The starting design was an 88-residue helical minibinder directed at the clostridial small ribosomal subunit protein bS20.

Target sequence: MPNIKSAKKRVRQTEKRTLHNNRLKTQMRYTVKKFNEALNSSDSENIKECFSNAVKVIDKAVSKGIIHKNTAARKKSSLHRKLTEANTSAS

Starting binder sequence: MSEAEMAELSRILNRLNDYLDQERYREAFREARRELRRIRRDGSASREYVRTMKSVAMMIYGIARSDGEAGGLEADYAEVLAPDAAHQ

Backbone model:
Amino acid sequence: MPNIKSAKKRVRQTEKRTLHNNRLKTQMRYTVKKFNEALNSSDSENIKECFSNAVKVIDKAVSKGIIHKNTAARKKSSLHRKLTEANTSAS
Amino acid sequence: MSEAEMAELSRILNRLNDYLDQERYREAFREARRELRRIRRDGSASREYVRTMKSVAMMIYGIARSDGEAGGLEADYAEVLAPDAAHQ
């Protein structure tokens, strides 16, 4: 006998998960762009906050399987380099 | 939000992310605004569907602005920000 109720539940959960993952992908791009935009300001607290937010979303994307850990490492390394350059230039 | 709305929104986000992967930020935003306009005109669309699509369009505008590609999109963005007037 087909288990239609269980199959419908799995489909709803899969669609919900897929939607969430697609939104997280867009959010990841957004937070990275916000950090890059913040680097053009003198507000070091905002820069640090945007950095932290971008790292958090990148790590969440790894845990959700949206990007590989090696891709995340490259993205975070690029953010770190830009943060370091901004701090050095300010001094 | 219904299963059908979630599936439709997920397909839209896939297309938008494809634009973003190609750095076609203006096209991504215009597509998102077009989809939001269609969804707002649909009398049966859930409030969550409308709000989610609005949020996505706002994020993509921010991405386009960050790369200096938002010129000429300001009126379209104002449309995105407009309150979702329920003609109660």
């Amino acid at each position: 006998m087909p288990n239609i109720k269980s199959a419908k539940k799995r489909v709803r959960q899969t669609e919900k998960r897929t939607l969430h993952n697609n939104r997280l992908k867009t959010q990841m791009r957004y937070t990275v762009k916000k950090f890059n935009e913040a680097l053009n300001s003198s507000d070091s607290e905002n820069i640090k906050e945007c950095f932290s937010n971008a790292v958090k979303v990148i790590d969440k994307a790894v845990s959700k399987g949206i990007i590989h850990k090696n891709t995340a490492a490259r993205k975070k390394s690029s953010l770190h380099r830009k943060l370091t350059e901004a701090n050095t230039s300010a001094s | 939000m219904s299963e059908a709305e979630m599936a439709e929104l997920s397909r839209i986000l896939n297309r938008l992310n494809d634009y973003l992967d190609q750095e076609r930020y203006r096209e991504a935003f215009r597509e998102a605004r077009r989809e939001l306009r269609r969804i707002r005109r649909d009398g049966s669309a859930s409030r969550e569907y409308v709000r989610t699509m609005k949020s996505v369009a706002m994020m993509i505008y921010g991405i386009a602005r960050s790369d200096g590609e938002a010129g000429g999109l300001e009126a379209d963005y104002a449309e995105v920000l407009a309150p979702d007037a329920a003609h109660q």

The binder laid its first and third helices against a helical, largely basic stretch of the target. Helix 1 ran from target Arg12 past Leu19 and Asn22 to Arg29, while helix 3 covered target Arg23, Tyr30, Lys33 and Glu37. All structures and binding outcomes here were computed, not measured. Each variant was compared with the parent sequence, meaning the best design up to that point.

## Arg65Met

Binder Arg65, on helix 3, formed a salt bridge with target Glu37. Following Arg65Met, predicted binding was greatly reduced, and the variant had no reliable docking position. Methionine keeps a long, flexible chain but drops the charge, suggesting that the ion pair helped hold this end of the interface.

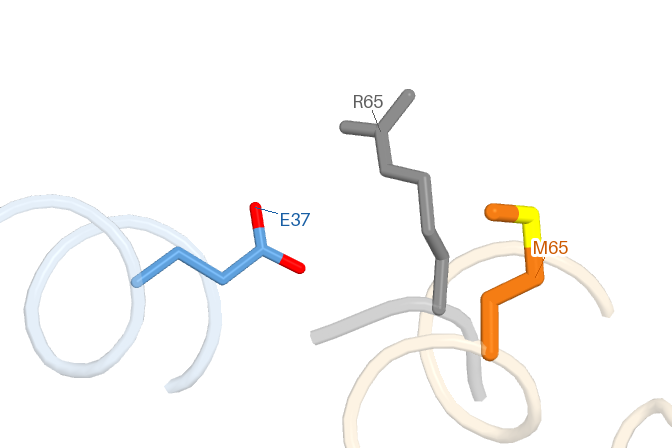
Arg65Met beside target Glu37, with the old side chain in gray, the new one in orange and target residues in blue. These views use one predicted model apiece and draw its polar contacts as dashes; the description keeps to bonds found in a majority of the models.

## Glu3Asn, Leu9Lys and Met59Gln

Binder Glu3 paired with target Arg12, Leu9 lay against target Leu19, and Met59 rested on target Gln27 and Tyr30. Together, Glu3Asn, Leu9Lys and Met59Gln appeared highly detrimental to modelled binding. No convincing complex emerged. Making two hydrophobic contacts polar may have been costly, but the blame could not be apportioned.

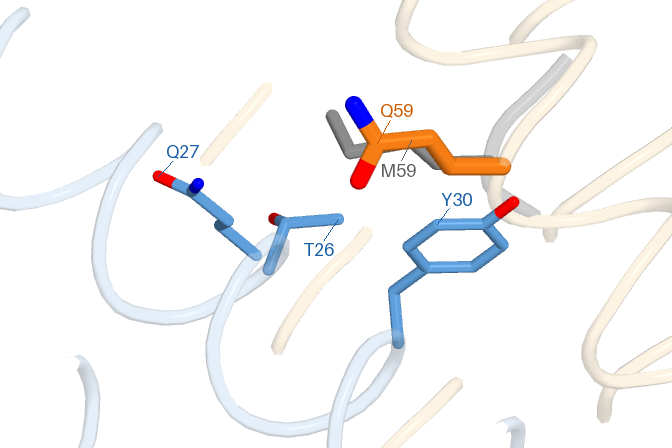
Met59Gln near target Thr26, Gln27 and Tyr30, with the variant laid onto the parent's pose.

## Glu3Ile

Binder Glu3, early in helix 1, packed against target Arg12 as well as pairing with its charge. Glu3Ile seemed to help predicted binding greatly, and the variant became the parent sequence.

Ile3 packed against target Val11 and Arg12. Hydrogen bonds also appeared from the backbone of binder Met1 to target Arg12, and from binder Ser10 to the backbone of target Leu19. An exposed salt bridge often contributes little, and covering the valine and the arginine's aliphatic stem probably seated the helix better.

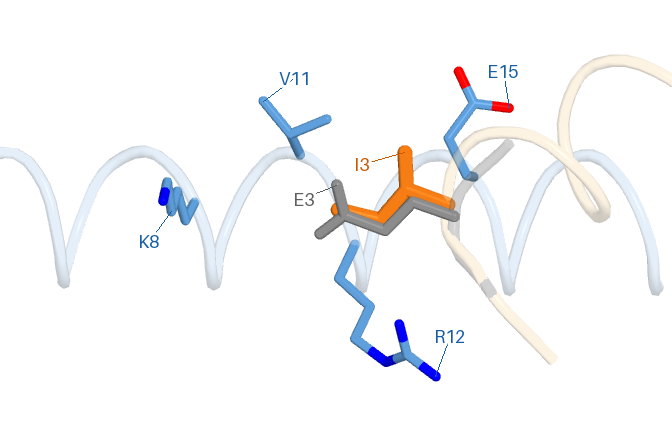
Glu3Ile among target Lys8, Val11, Arg12 and Glu15.

## Ser66Ala

Binder Ser66, on helix 3, hydrogen-bonded to the backbone of target Lys33. With Ser66Ala, computed binding was enhanced, and the substitution was carried forward. Ala66 nestled against target Lys33 and Glu37. A methyl group plausibly suited this close approach, being cheaper to bury than a hydroxyl and more favorable in a helix.

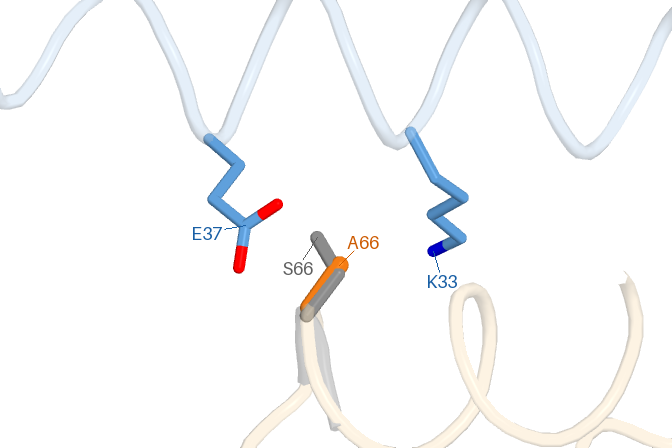
Ser66Ala against target Lys33 and Glu37.

## Ala66Leu

Ala66Leu enlarged the binder side chain that sat against target Lys33 and Glu37. Following this substitution, predicted binding fell sharply. Leu66 kept those contacts and reached target Lys34, but binder Arg65 lost its salt bridge to target Glu37. The extra bulk apparently disturbed the neighboring ion pair.

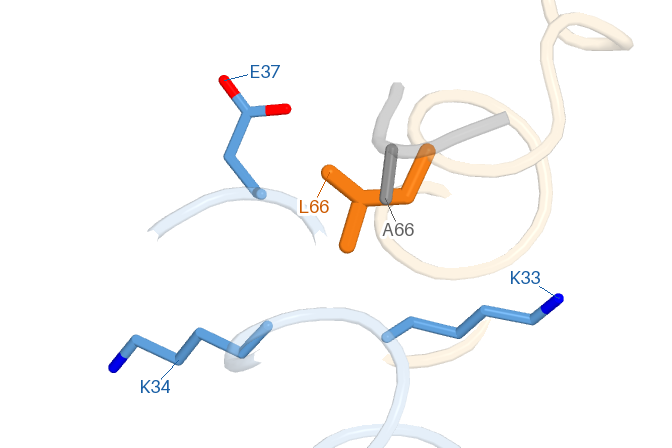
Ala66Leu with target Lys33, Lys34 and Glu37.

## Asn17Leu

Binder Asn17, on helix 1, hydrogen-bonded to target Thr26 and the backbone of target Asn22. Asn17Leu appeared strongly detrimental to computed binding. The binder adopted a different pose, with Leu17 against target Met28, Arg29 and Val32. Leucine is close to asparagine in size but cannot make its side-chain hydrogen bonds, which may have fixed the register of the helix.

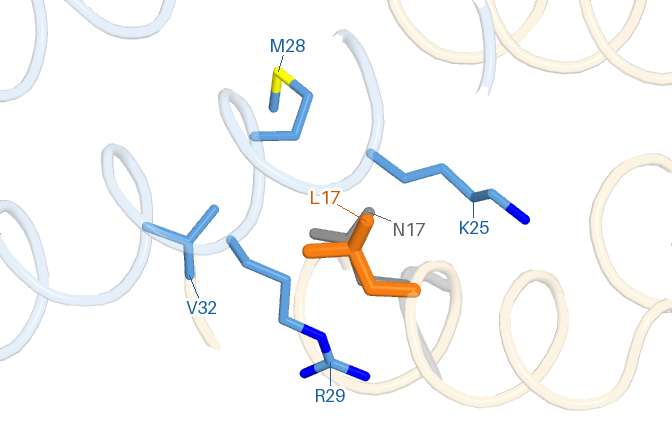
Asn17Leu near target Lys25, Met28, Arg29 and Val32, with the parent binder laid onto the new pose.

## Arg65Phe

In the parent sequence, binder Arg65 paired with target Glu37 while lying near the like charge of target Lys34. Arg65Phe seemed to hurt predicted binding. The ring packed on target Glu37, and binder Leu20 lost a backbone hydrogen bond to target Arg29. Relief from the nearby lysine presumably did not repay the lost salt bridge.

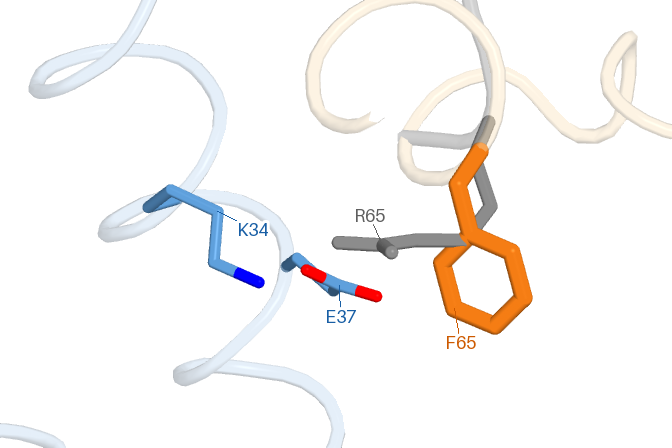
Arg65Phe beside target Lys34 and Glu37.

## Tyr25Phe, Arg65Tyr and Ala66Gly

Binder Tyr25, on helix 2, hydrogen-bonded to target Lys33, Arg65 paired with target Glu37, and Ala66 touched both. When Tyr25Phe, Arg65Tyr and Ala66Gly were combined, modelled binding was greatly diminished.

Phe25 only grazed target Lys33, and Tyr65 and Gly66 scarcely reached target Glu37. Binder Asn17 gained a hydrogen bond to target Arg29, while Leu20 lost its own. This end of the interface seemed to have loosened, although no single substitution could be held responsible.

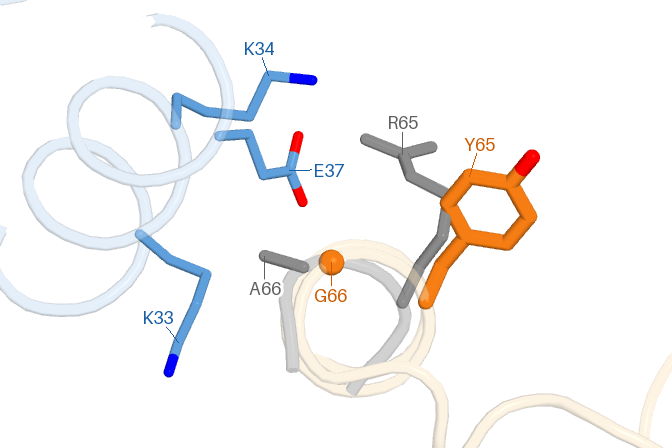
Ala66Gly and Arg65Tyr near target Lys33, Lys34 and Glu37.

## Arg65Glu

Arg65Glu reversed the binder's charge beside target Lys34 and its salt-bridge partner, target Glu37. Following the reversal, predicted binding was reduced. Glu65 sat near target Glu37 and formed no bridge to the lysine. With the methionine and phenylalanine results, this pointed to the target's glutamate as the partner that mattered.

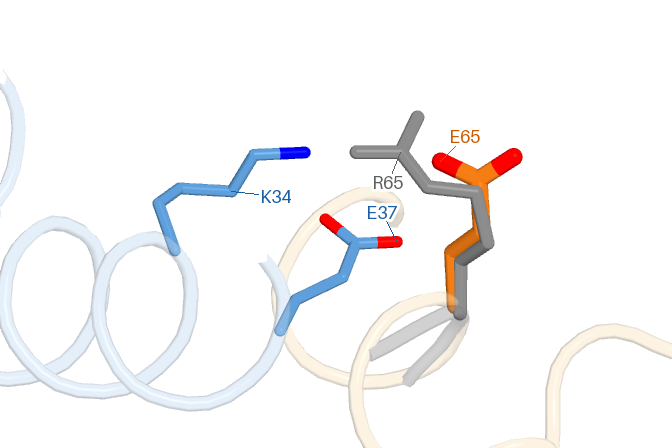
Arg65Glu beside target Lys34 and Glu37.

## Met59Leu

Binder Met59, on helix 3, lay across target Thr26, Gln27 and Tyr30. Met59Leu appeared very detrimental to predicted binding. Leu59 retained only the tyrosine contact, and new packing between binder Tyr25 and target Lys33 did not compensate. Hydrophobicity alone seemed insufficient, as the shorter, branched chain lacked methionine's reach.

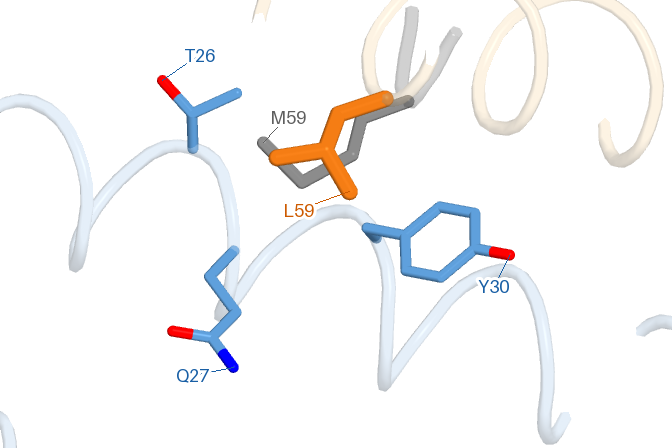
Met59Leu facing target Thr26, Gln27 and Tyr30.

## Met1Gln, Leu9Val and Asp67Glu

The backbone of binder Met1 hydrogen-bonded to target Arg12, Leu9 touched target Leu19, and Asp67 formed a salt bridge with target Lys33. As a set, Met1Gln, Leu9Val and Asp67Glu seemed to hurt computed binding.

Each new residue kept its predecessor's contacts. However, hydrogen bonds were lost between binder Asn17 and the backbone of target Asn22, and between binder Tyr25 and target Lys33. A small shift in seating was possible, but could not be traced to one substitution.

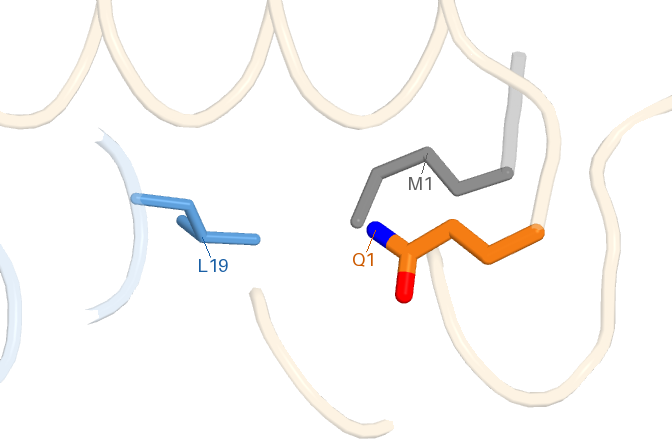
Met1Gln, with target Leu19 drawn.

## Leu9Ala, Ser10Asp and Asp21Leu

Along helix 1, binder Leu9 packed on target Leu19, Ser10 hydrogen-bonded to that residue's backbone, and Asp21 paired with target Arg29. With Leu9Ala, Ser10Asp and Asp21Leu, predicted binding was severely diminished, and the binder could not be placed with confidence. Lost packing, a carboxylate near a backbone carbonyl and a broken salt bridge were all possible causes.

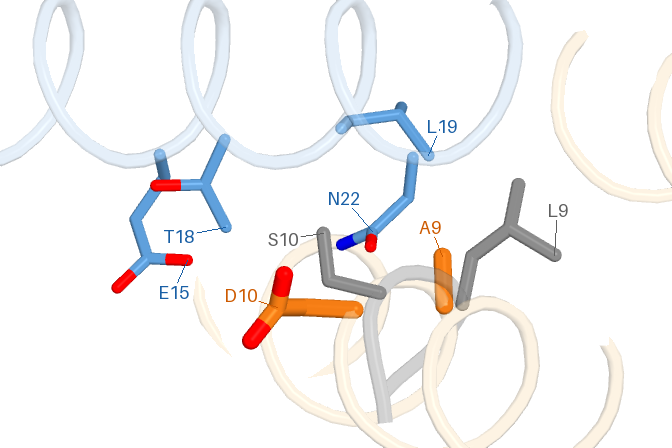
Ser10Asp and Leu9Ala near target Glu15, Thr18, Leu19 and Asn22, with the variant laid onto the parent's pose.

## Met59His

Met59His altered the binder side chain spanning target Thr26, Gln27 and Tyr30. Following this substitution, modelled binding dropped steeply, and no dependable pose was found. A rigid, polar ring probably could not follow this surface. As with leucine, the result suggested a need for a long, pliable, nonpolar chain.

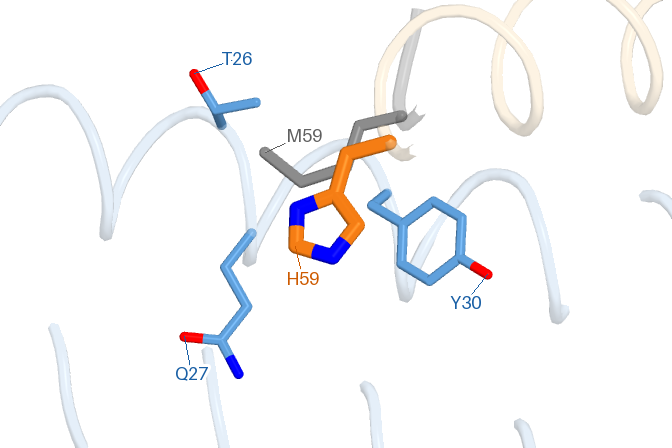
Met59His near target Thr26, Gln27 and Tyr30.

## Ile63Met

Binder Ile63, on helix 3, sat among target Arg29, Tyr30 and Lys33. Ile63Met appeared detrimental to predicted binding. Met63 touched the same residues and binder Tyr25 gained packing on target Lys33, but binder Met59 lost contact with target Thr26. The compact isoleucine may have supported its neighbor's fit better.

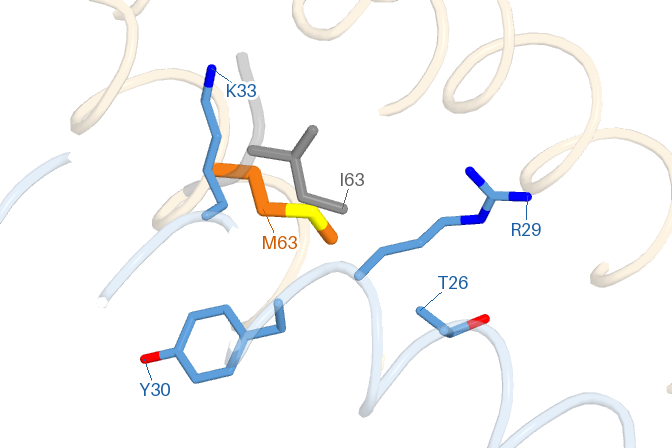
Ile63Met among target Thr26, Arg29, Tyr30 and Lys33.

## Met6Gln

Binder Met6, on helix 1, lay among target Arg12, Glu15, Lys16 and Leu19. Met6Gln seemed to hurt computed binding badly.

Gln6 touched only target Leu19. Binder Met1, Ser10 and Leu20 lost their hydrogen bonds to target Arg12, Leu19 and Arg29 respectively, although Ser10 gained a backbone bond to target Asn22. The site looks polar in sequence, but it probably presented the aliphatic stems of its charged residues, which suit methionine better than an amide.

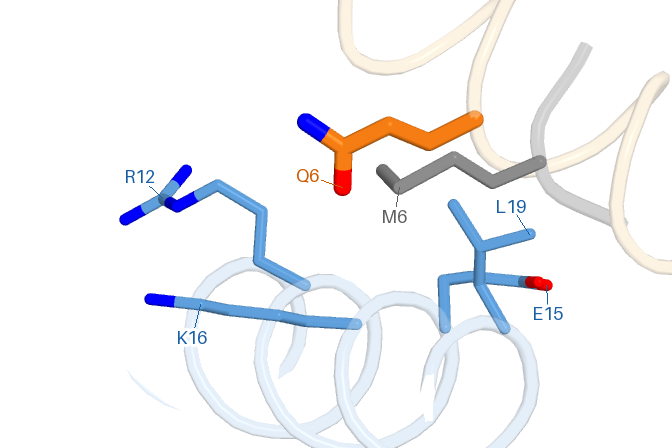
Met6Gln among target Arg12, Glu15, Lys16 and Leu19.

## Ser10Gly, Leu13Ile and Glu23Lys

Binder Ser10 hydrogen-bonded to the backbone of target Leu19, Leu13 packed on target Asn22 and Arg23, and Glu23, in a binder loop, had no persistent target contact. With Ser10Gly, Leu13Ile and Glu23Lys, predicted binding was enhanced, and all three entered the parent sequence.

The Gly10 backbone hydrogen-bonded to target Asn22, Ile13 kept leucine's contacts, and binder Lys23 still made no lasting contact. Binder Ala7 now touched target Glu15 and Asn17 touched target Lys25, while Leu20 lost its backbone bond to target Arg29. Helix 1 may have settled closer, but the gain could be credited only to the set.

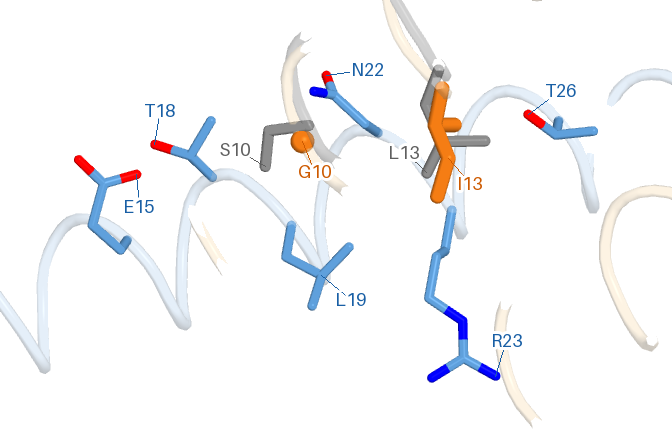
Leu13Ile and Ser10Gly facing target Glu15, Thr18, Leu19, Asn22, Arg23 and Thr26.

## Asn17Gln

Binder Asn17 now packed on target Lys25 while bonding to target Thr26 and the Asn22 backbone. Following Asn17Gln, computed binding was greatly reduced, leaving no well-defined complex. Glutamine offers the same amide one methylene farther out, so the hydrogen bonds seemed to depend on exact reach.

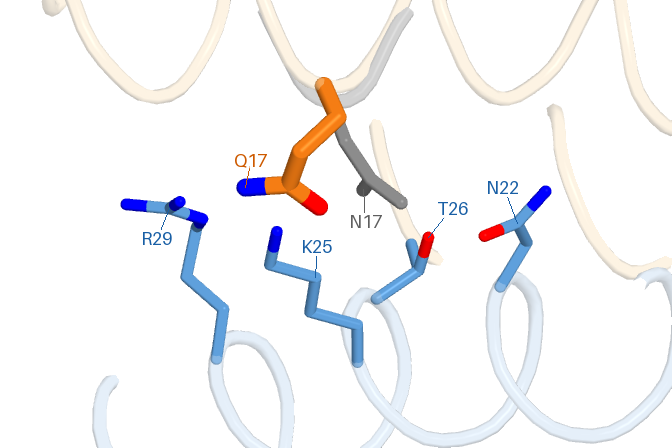
Asn17Gln near target Asn22, Lys25, Thr26 and Arg29, with the variant laid onto the parent's pose.

## Asn17Glu

Asn17Glu placed an acid where the binder's amide had met target Asn22, Lys25 and Thr26. It appeared strongly detrimental to predicted binding, and the binder again lacked a credible pose. Despite the basic surroundings, glutamate was probably too long, and it cannot donate a hydrogen bond to a backbone carbonyl.

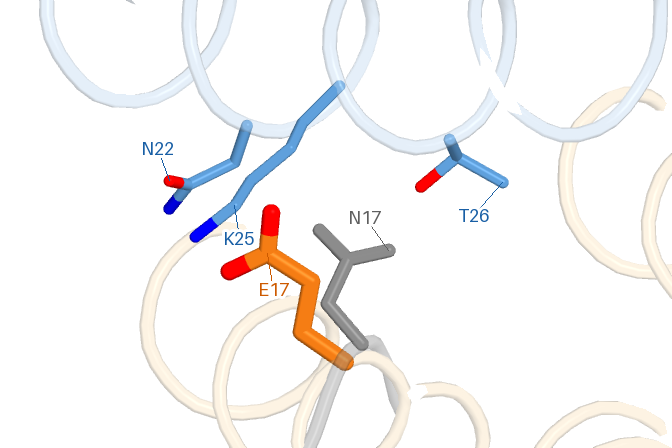
Asn17Glu near target Asn22, Lys25 and Thr26, with the variant laid onto the parent's pose.

## What the target favored

The best design carried Glu3Ile, Ser10Gly, Leu13Ile, Glu23Lys and Ser66Ala. Its interface was modelled with confidence, and its predicted binding was far better than that of the starting design.

Final binder sequence: MSIAEMAELGRIINRLNDYLDQKRYREAFREARRELRRIRRDGSASREYVRTMKSVAMMIYGIARADGEAGGLEADYAEVLAPDAAHQ

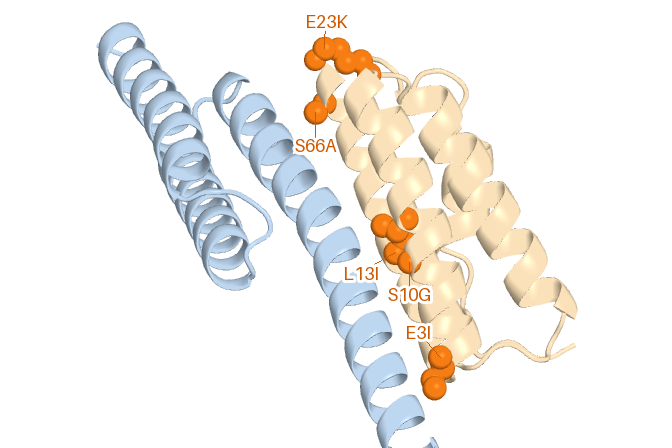
The final complex, with the target in pale blue, the binder in pale orange and side chains that differ from the start as orange spheres.

The predictions favored nonpolar binder side chains fitted closely to this charged target: Ile3 on target Arg12, Met6 between target Arg12 and Leu19, Met59 across target Thr26, Gln27 and Tyr30, and Ile63 among target Arg29, Tyr30 and Lys33. Position 66 did best with a small alanine. Gly10 and Ile13 were favored only as a group with binder Lys23.

Among polar contacts, the predictions favored the short amide of Asn17 at target Asn22 and Thr26, and the positive charge of Arg65 opposite target Glu37. Binder Asp21 and Asp67 kept salt bridges to target Arg29 and Lys33, and Leu9 stayed on target Leu19, but none was tested alone. The changes to avoid, on this computed evidence, were a polar residue at binder position 6, a longer or nonpolar one at 17, a branched or ring side chain at 59, a flexible methionine at 63, loss of the positive charge at 65, and bulk at 66.